# Designing a Minibinder against Elongation Factor P

The target was bacterial elongation factor P.

Target sequence: MYGINELTKGVLIEIDGVPYRITENQHVSMGRGGAQMRTKIKNLLTGAVTERTWRAAEKATPAELERPKMQYLYSEGNDMHFMDTDTYEQVQVSMDILGDQAKYLTEGAIVQLFKFNDKIIGIDMPNSVFLKITYTEPGVKGDSATGSLKDATLETGVNALVPLFIKEGDEVKVDTRTGAYLERKK

Starting minibinder: DRPFVLPFPKQGLSITARIDRGGDRVSLELRRRSGRISAAERRRFERIALLAAAPIVEARRRRAQ

Co-folded model of the target and the binder:
């Protein structure tokens, strides 16, 4: 159990079975009301940030968040299938839980998932990844004078806009948050 | 030396992978509860089984050096 003085930035707590991260805290001394801790807390299931003020006598339950290393095996429908690299247990996780960034994972990739109460609640995606181009048209001679971009298909099946000099077989770095082309692998 | 089994319940199949002690040979046995498996489906799940076995293979190769 955490006392109010332990409810500082970065601390994980559980309220009614829901995991939160404390994102801000302010210790408040009140005359007749006694000491309080004002916190902003992020719901790790929804991403929503709310405010909660704790009285001096209140206690908070620590949230136990595991970060298992998981190998991405394959997708089927809206589900991604992973295998724990230590136990070899397979888990099925909805893409709704993992978010849009997960579409940039290649089969065989090892990543950390976030696990709470035996349920996968999220993924620790890198900000950028290198992916091979499986299809793109050759740059067209006589294109507009702008530094034009063209459609390309990444090895994960996702579309990206890339410079005209990019060819099939090239490996490119993409931003997993925006889908933007960053650079070609040298 | 214990075989490594990958179940695929939605497809009604499993793959047993056997990796020798040196890690230089992997044999796969695909077992389906009923029906035929297409060549494309077999290749897909065999590839997945090899991906899943890769850490074990790598560890055994490192020990064999």
């Amino acid at each position: 159990m955490y006392g109010i003085n332990e409810l500082t930035k970065g601390v994980l707590i559980e309220i009614d079975g829901v995991p939160y991260r404390i994102t801000e805290n302010q210790h408040v001394s009140m005359g007749r009301g006694g000491a309080q801790m004002r916190t902003k807390i992020k719901n790790l299931l929804t991403g929503a940030v709310t405010e909660r003020t704790w009285r001096a006598a209140e206690k908070a339950t620590p949230a136990e968040l595991e970060r298992p290393k998981m190998q991405y095996l394959y997708s089927e429908g809206n589900d991604m299938h992973f295998m724990d690299t230590d136990t070899y247990e397979q888990v099925q996780v909805s893409m709704d839980i993992l978010g849009d960034q997960a579409k940039y994972l290649t089969e065989g990739a090892i990543v950390q998932l976030f696990k709470f109460n035996d349920k996968i609640i999220g993924i620790d995606m890198p900000n950028s990844v290198f992916l091979k181009i499986t299809y793109t048209e050759p740059g067209v001679k006589g294109d507009s004078a702008t530094g034009s971009l063209k459609d390309a298909t990444l090895e994960t099946g996702v579309n990206a806009l890339v410079p005209l000099f990019i060819k099939e077989g090239d490996e490119v770095k993409v931003d997993t948050r925006t889908g933007a082309y960053l650079e070609r692998k040298k | 030396d214990r075989p490594f089994v990958l179940p695929f319940p939605k497809q009604g199949l499993s793959i047993t992978a056997r990796i020798d002690r040196g890690g230089d040979r992997v044999s796969l046995e695909l077992r389906r509860r009923s029906g035929r498996i297409s060549a494309a489906e077999r290749r897909r799940f065999e590839r997945i089984a090899l991906l899943a076995a890769a850490p074990i293979v790598e560890a055994r190769r490192r020990r064999a050096q």

All structures and binding effects described here were predicted by computer, not measured.

## Variant 1: Arg2→Glu/Pro7→Arg/Phe8→Val

Introduced into the starting binder, Arg2→Glu/Pro7→Arg/Phe8→Val improved the predicted affinity. Position 2, in a loop, made no steady contact before or after. In the binder's first strand, Arg7 kept proline's backbone hydrogen bond to target Gln90 and added one to target Tyr74, while Val8 packed against Tyr74 as phenylalanine had.

Nearby, binder Val5 gained a backbone bond to target Gln90 and binder Leu6 packed against target Leu73. Binder Arg44 formed a salt bridge with target Glu107, although binder Phe4, Ile48 and Leu51 lost some packing. Replacing proline frees a backbone NH and valine favors strands, so the strand may have fitted better, but no change could be credited alone. This variant became the parent.

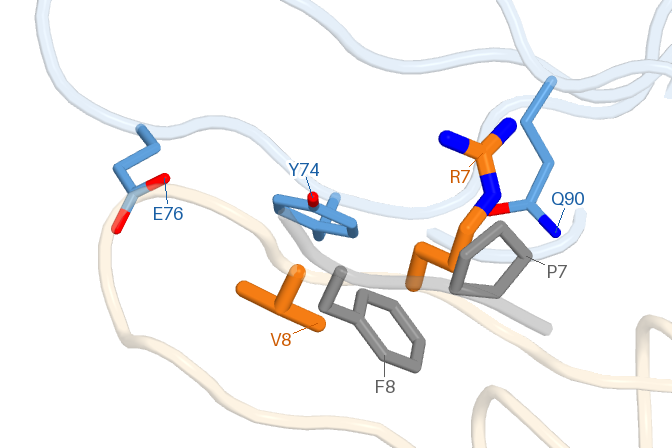
Pro7→Arg/Phe8→Val, with old side chains in gray, new ones in orange, and target Tyr74, Glu76 and Gln90 in blue. Here and below, any dashes link polar atoms that lie close in one sampled model; the text follows the consensus of the predictions, so the two can differ.

## Variant 2: Phe4→Thr/Arg7→Gln

When Phe4→Thr/Arg7→Gln was introduced into the parent, predicted binding was greatly weakened. The variant could not be placed reliably on the target. In the parent's strand, Phe4 had packed against target Met83, which a small, polar threonine would probably cover poorly. Arg7 had bonded through its backbone, as glutamine also could, but the two effects were not separated. Both changes were discarded.

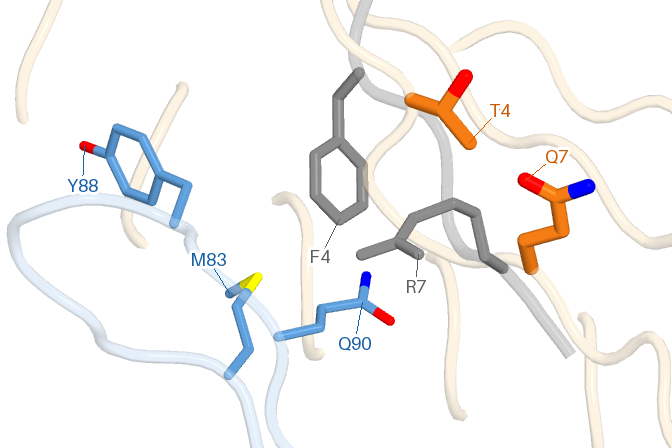
Phe4→Thr/Arg7→Gln, shown with target Met83, Tyr88 and Gln90.

## Variant 3: Leu6→Met/Gln11→Met

With Leu6→Met/Gln11→Met, the binder likely ranked below the parent in affinity. No dependable binding geometry emerged. Binder Leu6 had packed against target Leu73, and Gln11, in the loop after the strand, had hydrogen-bonded to target Glu76. Methionine lacks glutamine's amide donor and is more flexible than leucine, so either change could have been costly. The parent was kept.

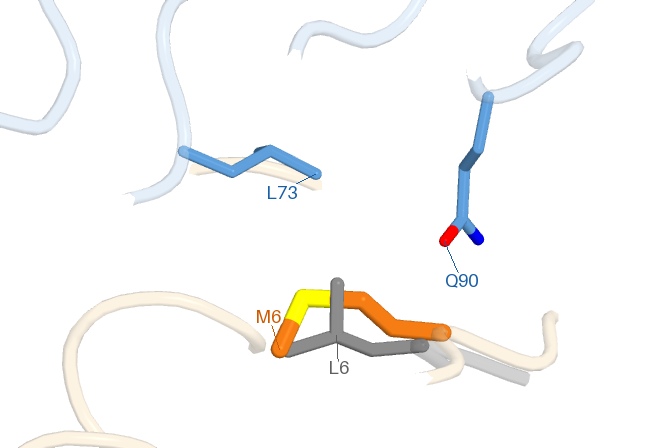
Leu6→Met, shown with target Leu73 and Gln90.

## Variant 4: Arg7→Gln/Val8→Lys/Arg44→Asn

Arg7→Gln/Val8→Lys/Arg44→Asn appeared to impair binding severely in the model. The pose became uncertain, leaving only the old contacts to interpret. Lysine put a charge where valine had packed against target Tyr74, and neutral asparagine could not reproduce the salt bridge from Arg44, in the binder's helix, to target Glu107. Gln7 recurred from variant 2, again with other changes, so its role remained unresolved. None was retained.

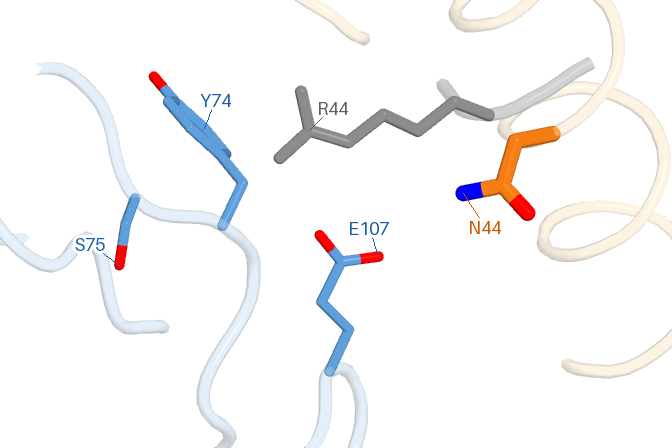
Arg44→Asn, with the variant laid onto the parent's pose, beside target Tyr74, Ser75 and Glu107.

## Variant 5: Phe45→Trp

Introduced alone, Phe45→Trp gave a much higher predicted affinity. Both the old and the new helix residue packed against target Tyr74, and binder Leu6 lost its contact with target Leu73. The contacts therefore did not explain the gain, though the larger indole ring plausibly covered the tyrosine more fully. Trp45 was carried forward in the new parent.

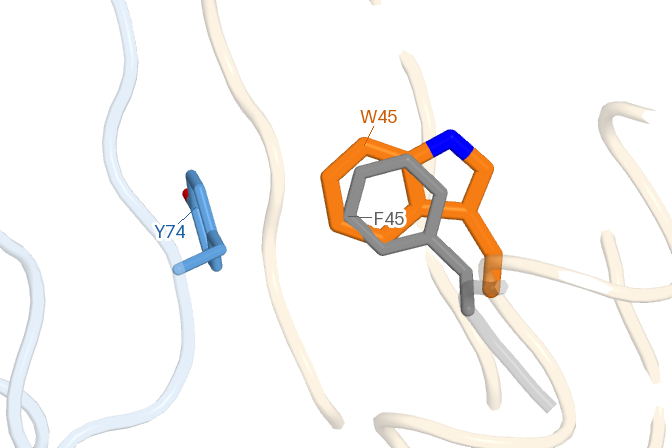
Phe45→Trp, shown with target Tyr74.

## Variant 6: Arg7→Tyr/Arg44→Met/Leu51→Gln

When the parent received Arg7→Tyr/Arg44→Met/Leu51→Gln, predicted binding fell sharply. Tyr7 preserved the strand's backbone bonds. In the helix, Gln51 kept leucine's backbone bond to target Gln71 and its packing against target Glu107, and added a hydrogen bond to the Glu107 backbone and contact with target Gly108.

Met44, however, lost the salt bridge to Glu107, and binder Ile48 no longer packed against target Leu73. The new polar contact may have been poor compensation for the lost charge pair and hydrophobic packing. The parent stood.

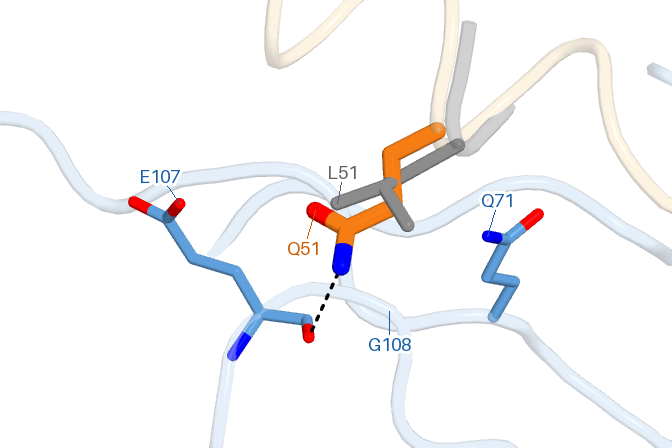
Leu51→Gln, shown with target Gln71, Glu107 and Gly108.

## Variant 7: Arg47→Phe/Leu51→Lys

With Arg47→Phe/Leu51→Lys, the binder was expected to bind far more weakly than the parent. Its placement on the target was unreliable. Both helix positions had faced target Glu107, Arg47 forming a salt bridge and Leu51 packing against it. Phenylalanine cannot pair with a carboxylate in that way, and moving the positive charge one turn along the helix apparently did not compensate. The pair was dropped.

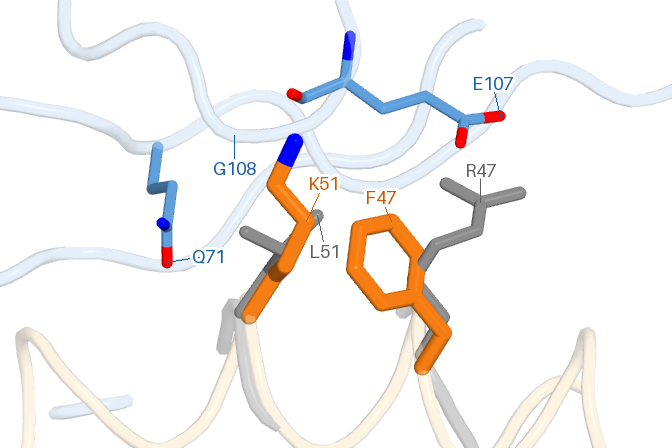
Arg47→Phe/Leu51→Lys, with the variant laid onto the parent's pose, beside target Gln71, Glu107 and Gly108.

## Variant 8: Ala52→Gln

Ala52→Gln appeared to be highly damaging to modelled binding. No well-defined complex was obtained. In the parent's helix, Ala52 had only grazed target Gln71, Leu73 and Met83. Such light contact need not mean spare room: a long, polar side chain probably fitted badly in this largely hydrophobic spot. Alanine was retained.

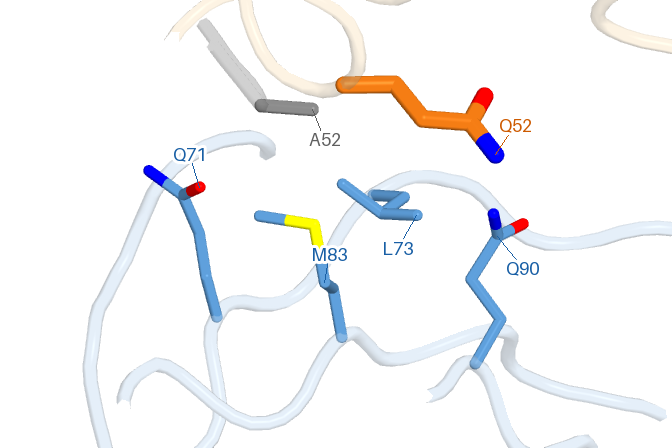
Ala52→Gln, shown with target Gln71, Leu73, Met83 and Gln90.

## Variant 9: Arg7→Pro/Lys10→Arg

Introduced into the binder, Arg7→Pro/Lys10→Arg compromised the predicted affinity. In the loop, Arg10 kept lysine's salt bridge to target Asp79 and packing against target Glu76, and added a hydrogen bond to the Glu76 backbone. Pro7 kept the backbone bond to target Tyr74 but lost that to target Gln90. Proline's restricted backbone and missing NH made it the likelier cause, although it was not tested alone. The parent was unchanged.

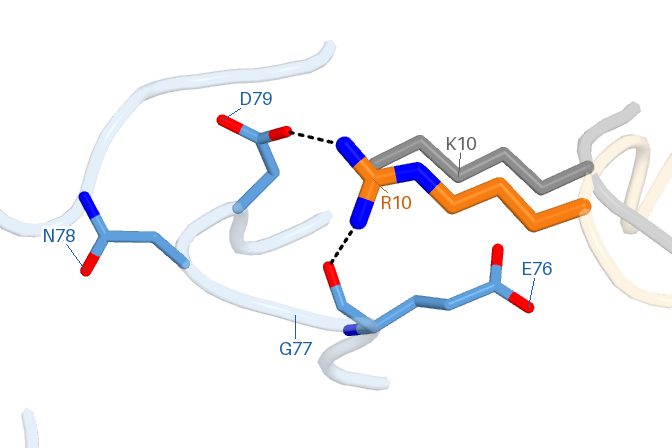
Lys10→Arg, shown with target Glu76, Gly77, Asn78 and Asp79.

## Variant 10: Lys10→Arg/Pro55→Thr

When Lys10→Arg/Pro55→Thr was introduced, predicted binding improved greatly. Arg10 again added a bond to the backbone of target Glu76 while keeping the salt bridge to target Asp79. In the helix, Pro55 had only brushed the target, whereas Thr55 hydrogen-bonded to target Gln71 and packed against it, Met83 and Thr85.

Binder Leu6 also gained packing against target Leu73 and Tyr74, and binder Ile56 against target Met83. Threonine's hydroxyl and methyl groups suit this mixed surface, and removing proline may have relaxed the helix. Neither change was isolated, and both passed into the new parent.

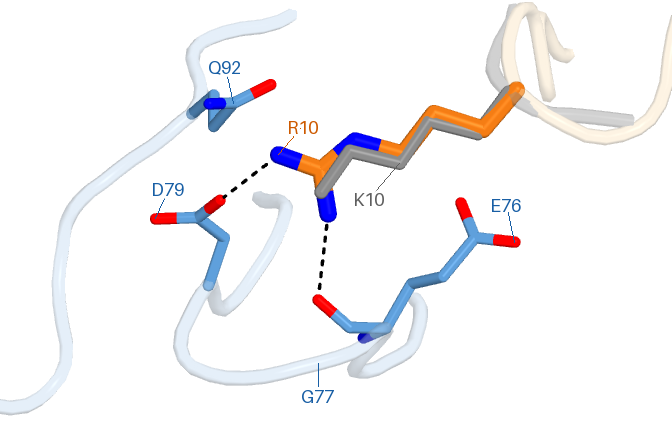
Lys10→Arg, shown with target Glu76, Gly77, Asp79 and Gln92.

## Variant 11: Arg7→Phe

With Arg7→Phe, the binder likely ranked alongside the parent in affinity. Phenylalanine made the same backbone hydrogen bonds to target Tyr74 and Gln90. That such different side chains were interchangeable suggested that this position worked mainly through its backbone, and that the losses in variants 2, 4 and 6 arose largely from their other changes. Arg7 stayed.

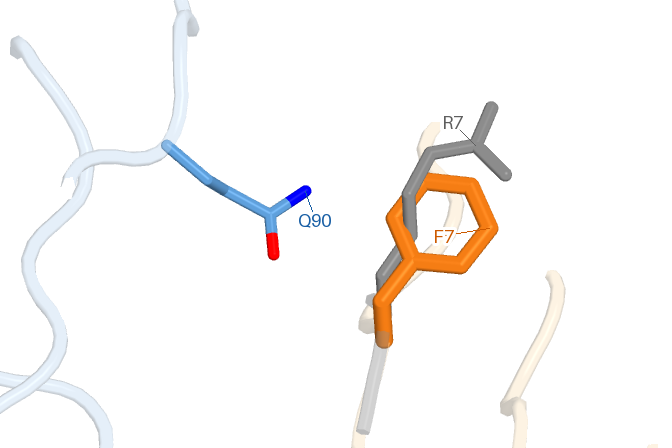
Arg7→Phe, shown with target Gln90.

## Variant 12: Val8→Phe

Val8→Phe, a return to the starting residue, appeared to weaken modelled binding substantially. Phe8 still packed against target Tyr74, but binder Leu6 lost its packing against target Leu73 and Tyr74, and binder Arg10 lost its bond to the backbone of target Glu76. The bulky ring may have displaced the strand, particularly with binder Trp45 also lying against Tyr74. Valine was kept.

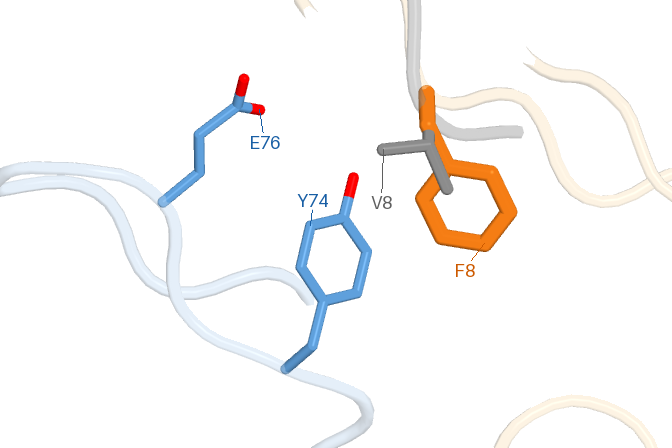
Val8→Phe, shown with target Tyr74 and Glu76.

## Variant 13: Arg63→Val

Introduced near the end of the helix, Arg63→Val conserved the predicted affinity. Arginine had formed a salt bridge and a hydrogen bond with target Asp86, the latter to its backbone, as well as a hydrogen bond to target Tyr88. Valine made no steady contact. These polar interactions probably contributed little, perhaps because water competes well at the edge of an interface. The parent was retained.

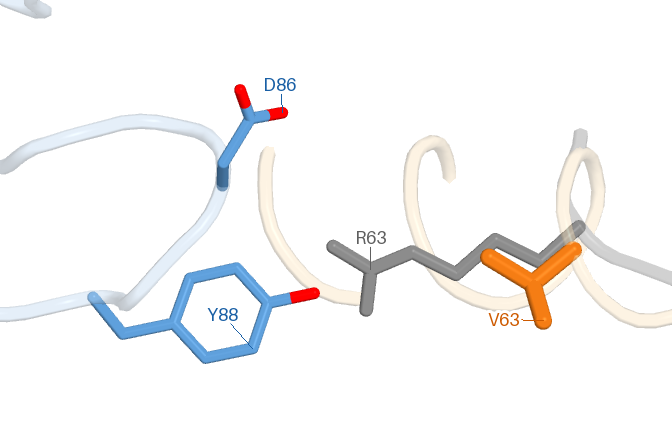
Arg63→Val, shown with target Asp86 and Tyr88.

## Variant 14: Ala52→Val/Ala59→Val

When Ala52→Val/Ala59→Val was introduced into the helix, predicted binding was essentially unchanged. Like the alanines, Val52 packed against target Met83 and Val59 against target Tyr88, while binder Arg63 lost its bond to Tyr88. Set beside variant 8, this suggested that position 52 accepted a modestly larger nonpolar group but not a long polar one. The alanines remained.

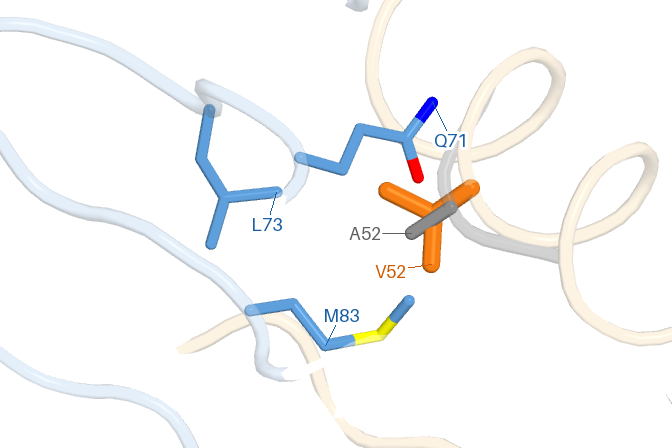
Ala52→Val, shown with target Gln71, Leu73 and Met83.

## Variant 15: Leu6→Tyr/Ile56→Asp

With Leu6→Tyr/Ile56→Asp, the binder's expected affinity ranked far below the parent's. The model found no convincing way to dock it. Binder Leu6 had packed against target Leu73 and Tyr74, and Ile56, in the helix, against target Met83 and Tyr88. Tyrosine may have crowded the first patch, and aspartate would place a charge against the second. Neither was kept.

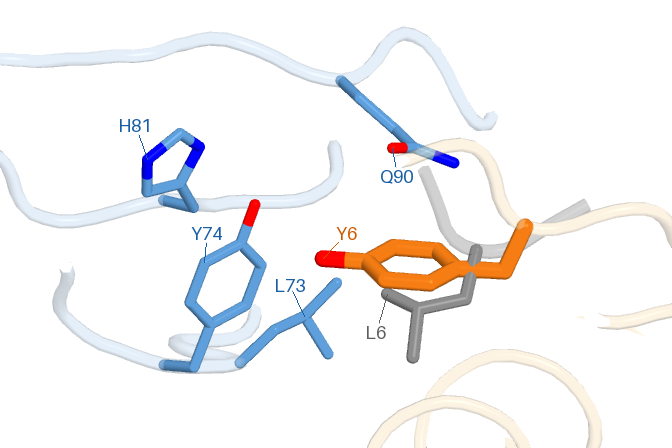
Leu6→Tyr, shown with target Leu73, Tyr74, His81 and Gln90.

## Variant 16: Leu6→Ile/Arg63→Gln

Leu6→Ile/Arg63→Gln appeared to have little effect on modelled binding. Ile6 packed against target Tyr74 but no longer against Leu73, and binder Arg7 lost its backbone bond to target Gln90. Gln63 kept only the bond to the backbone of target Asp86. The result fitted a tolerant position 63 and suggested that a similarly sized aliphatic residue sufficed at position 6. The parent was not replaced.

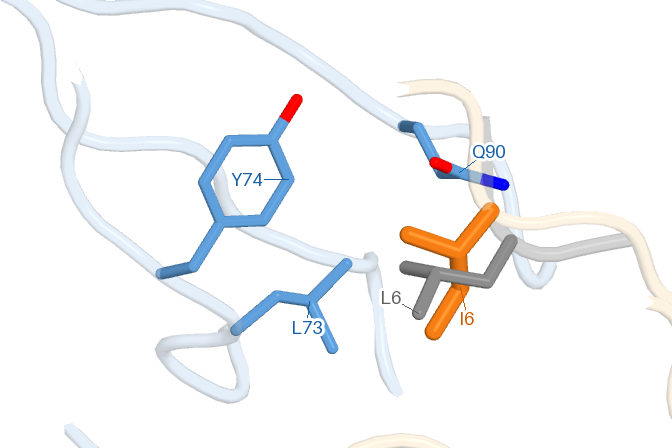
Leu6→Ile, shown with target Leu73, Tyr74 and Gln90.

## The Final Design

Variant 10 was the best overall, with a confidently modelled interface and far stronger predicted binding than the starting binder. It carried Arg2→Glu/Pro7→Arg/Phe8→Val/Lys10→Arg/Phe45→Trp/Pro55→Thr.

Final sequence: DEPFVLRVPRQGLSITARIDRGGDRVSLELRRRSGRISAAERRRWERIALLAAATIVEARRRRAQ

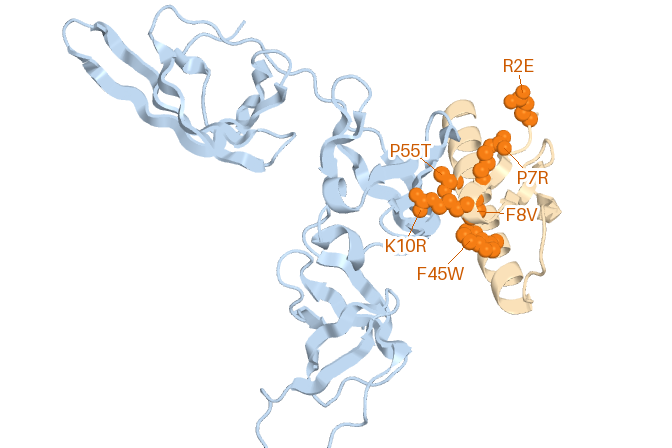
The final complex, with the target in pale blue, the binder in pale orange, and side chains that differ from the start as orange spheres.

## What the Target Wants from a Binder

The predictions favored a binder strand hydrogen-bonded through its backbone to target Tyr74 and Gln90, beside a helix covering the target's hydrophobic strand residues. The clearest preferences lay at Tyr74: a large tryptophan at binder position 45 and a compact valine at position 8. Target Leu73, Met83 and Tyr88 were covered by nonpolar binder residues, namely Phe4, leucine or isoleucine at 6, Ile48, Ile56, and alanine or valine at 52 and 59.

Around this core, the favored design paired binder Arg44 and Arg47 with target Glu107, Arg10 and Gln11 with target Asp79 and Glu76, and Thr55 and Leu51 with target Gln71. These preferences were less certain because they came from combined changes. Position 63 was permissive, and position 7 accepted arginine or phenylalanine.

The predictions argued against phenylalanine at position 8 and glutamine at 52. More tentatively, they disfavored proline at 7 or 55, polar or charged replacements at hydrophobic contacts, and removal of the arginines facing target Glu107.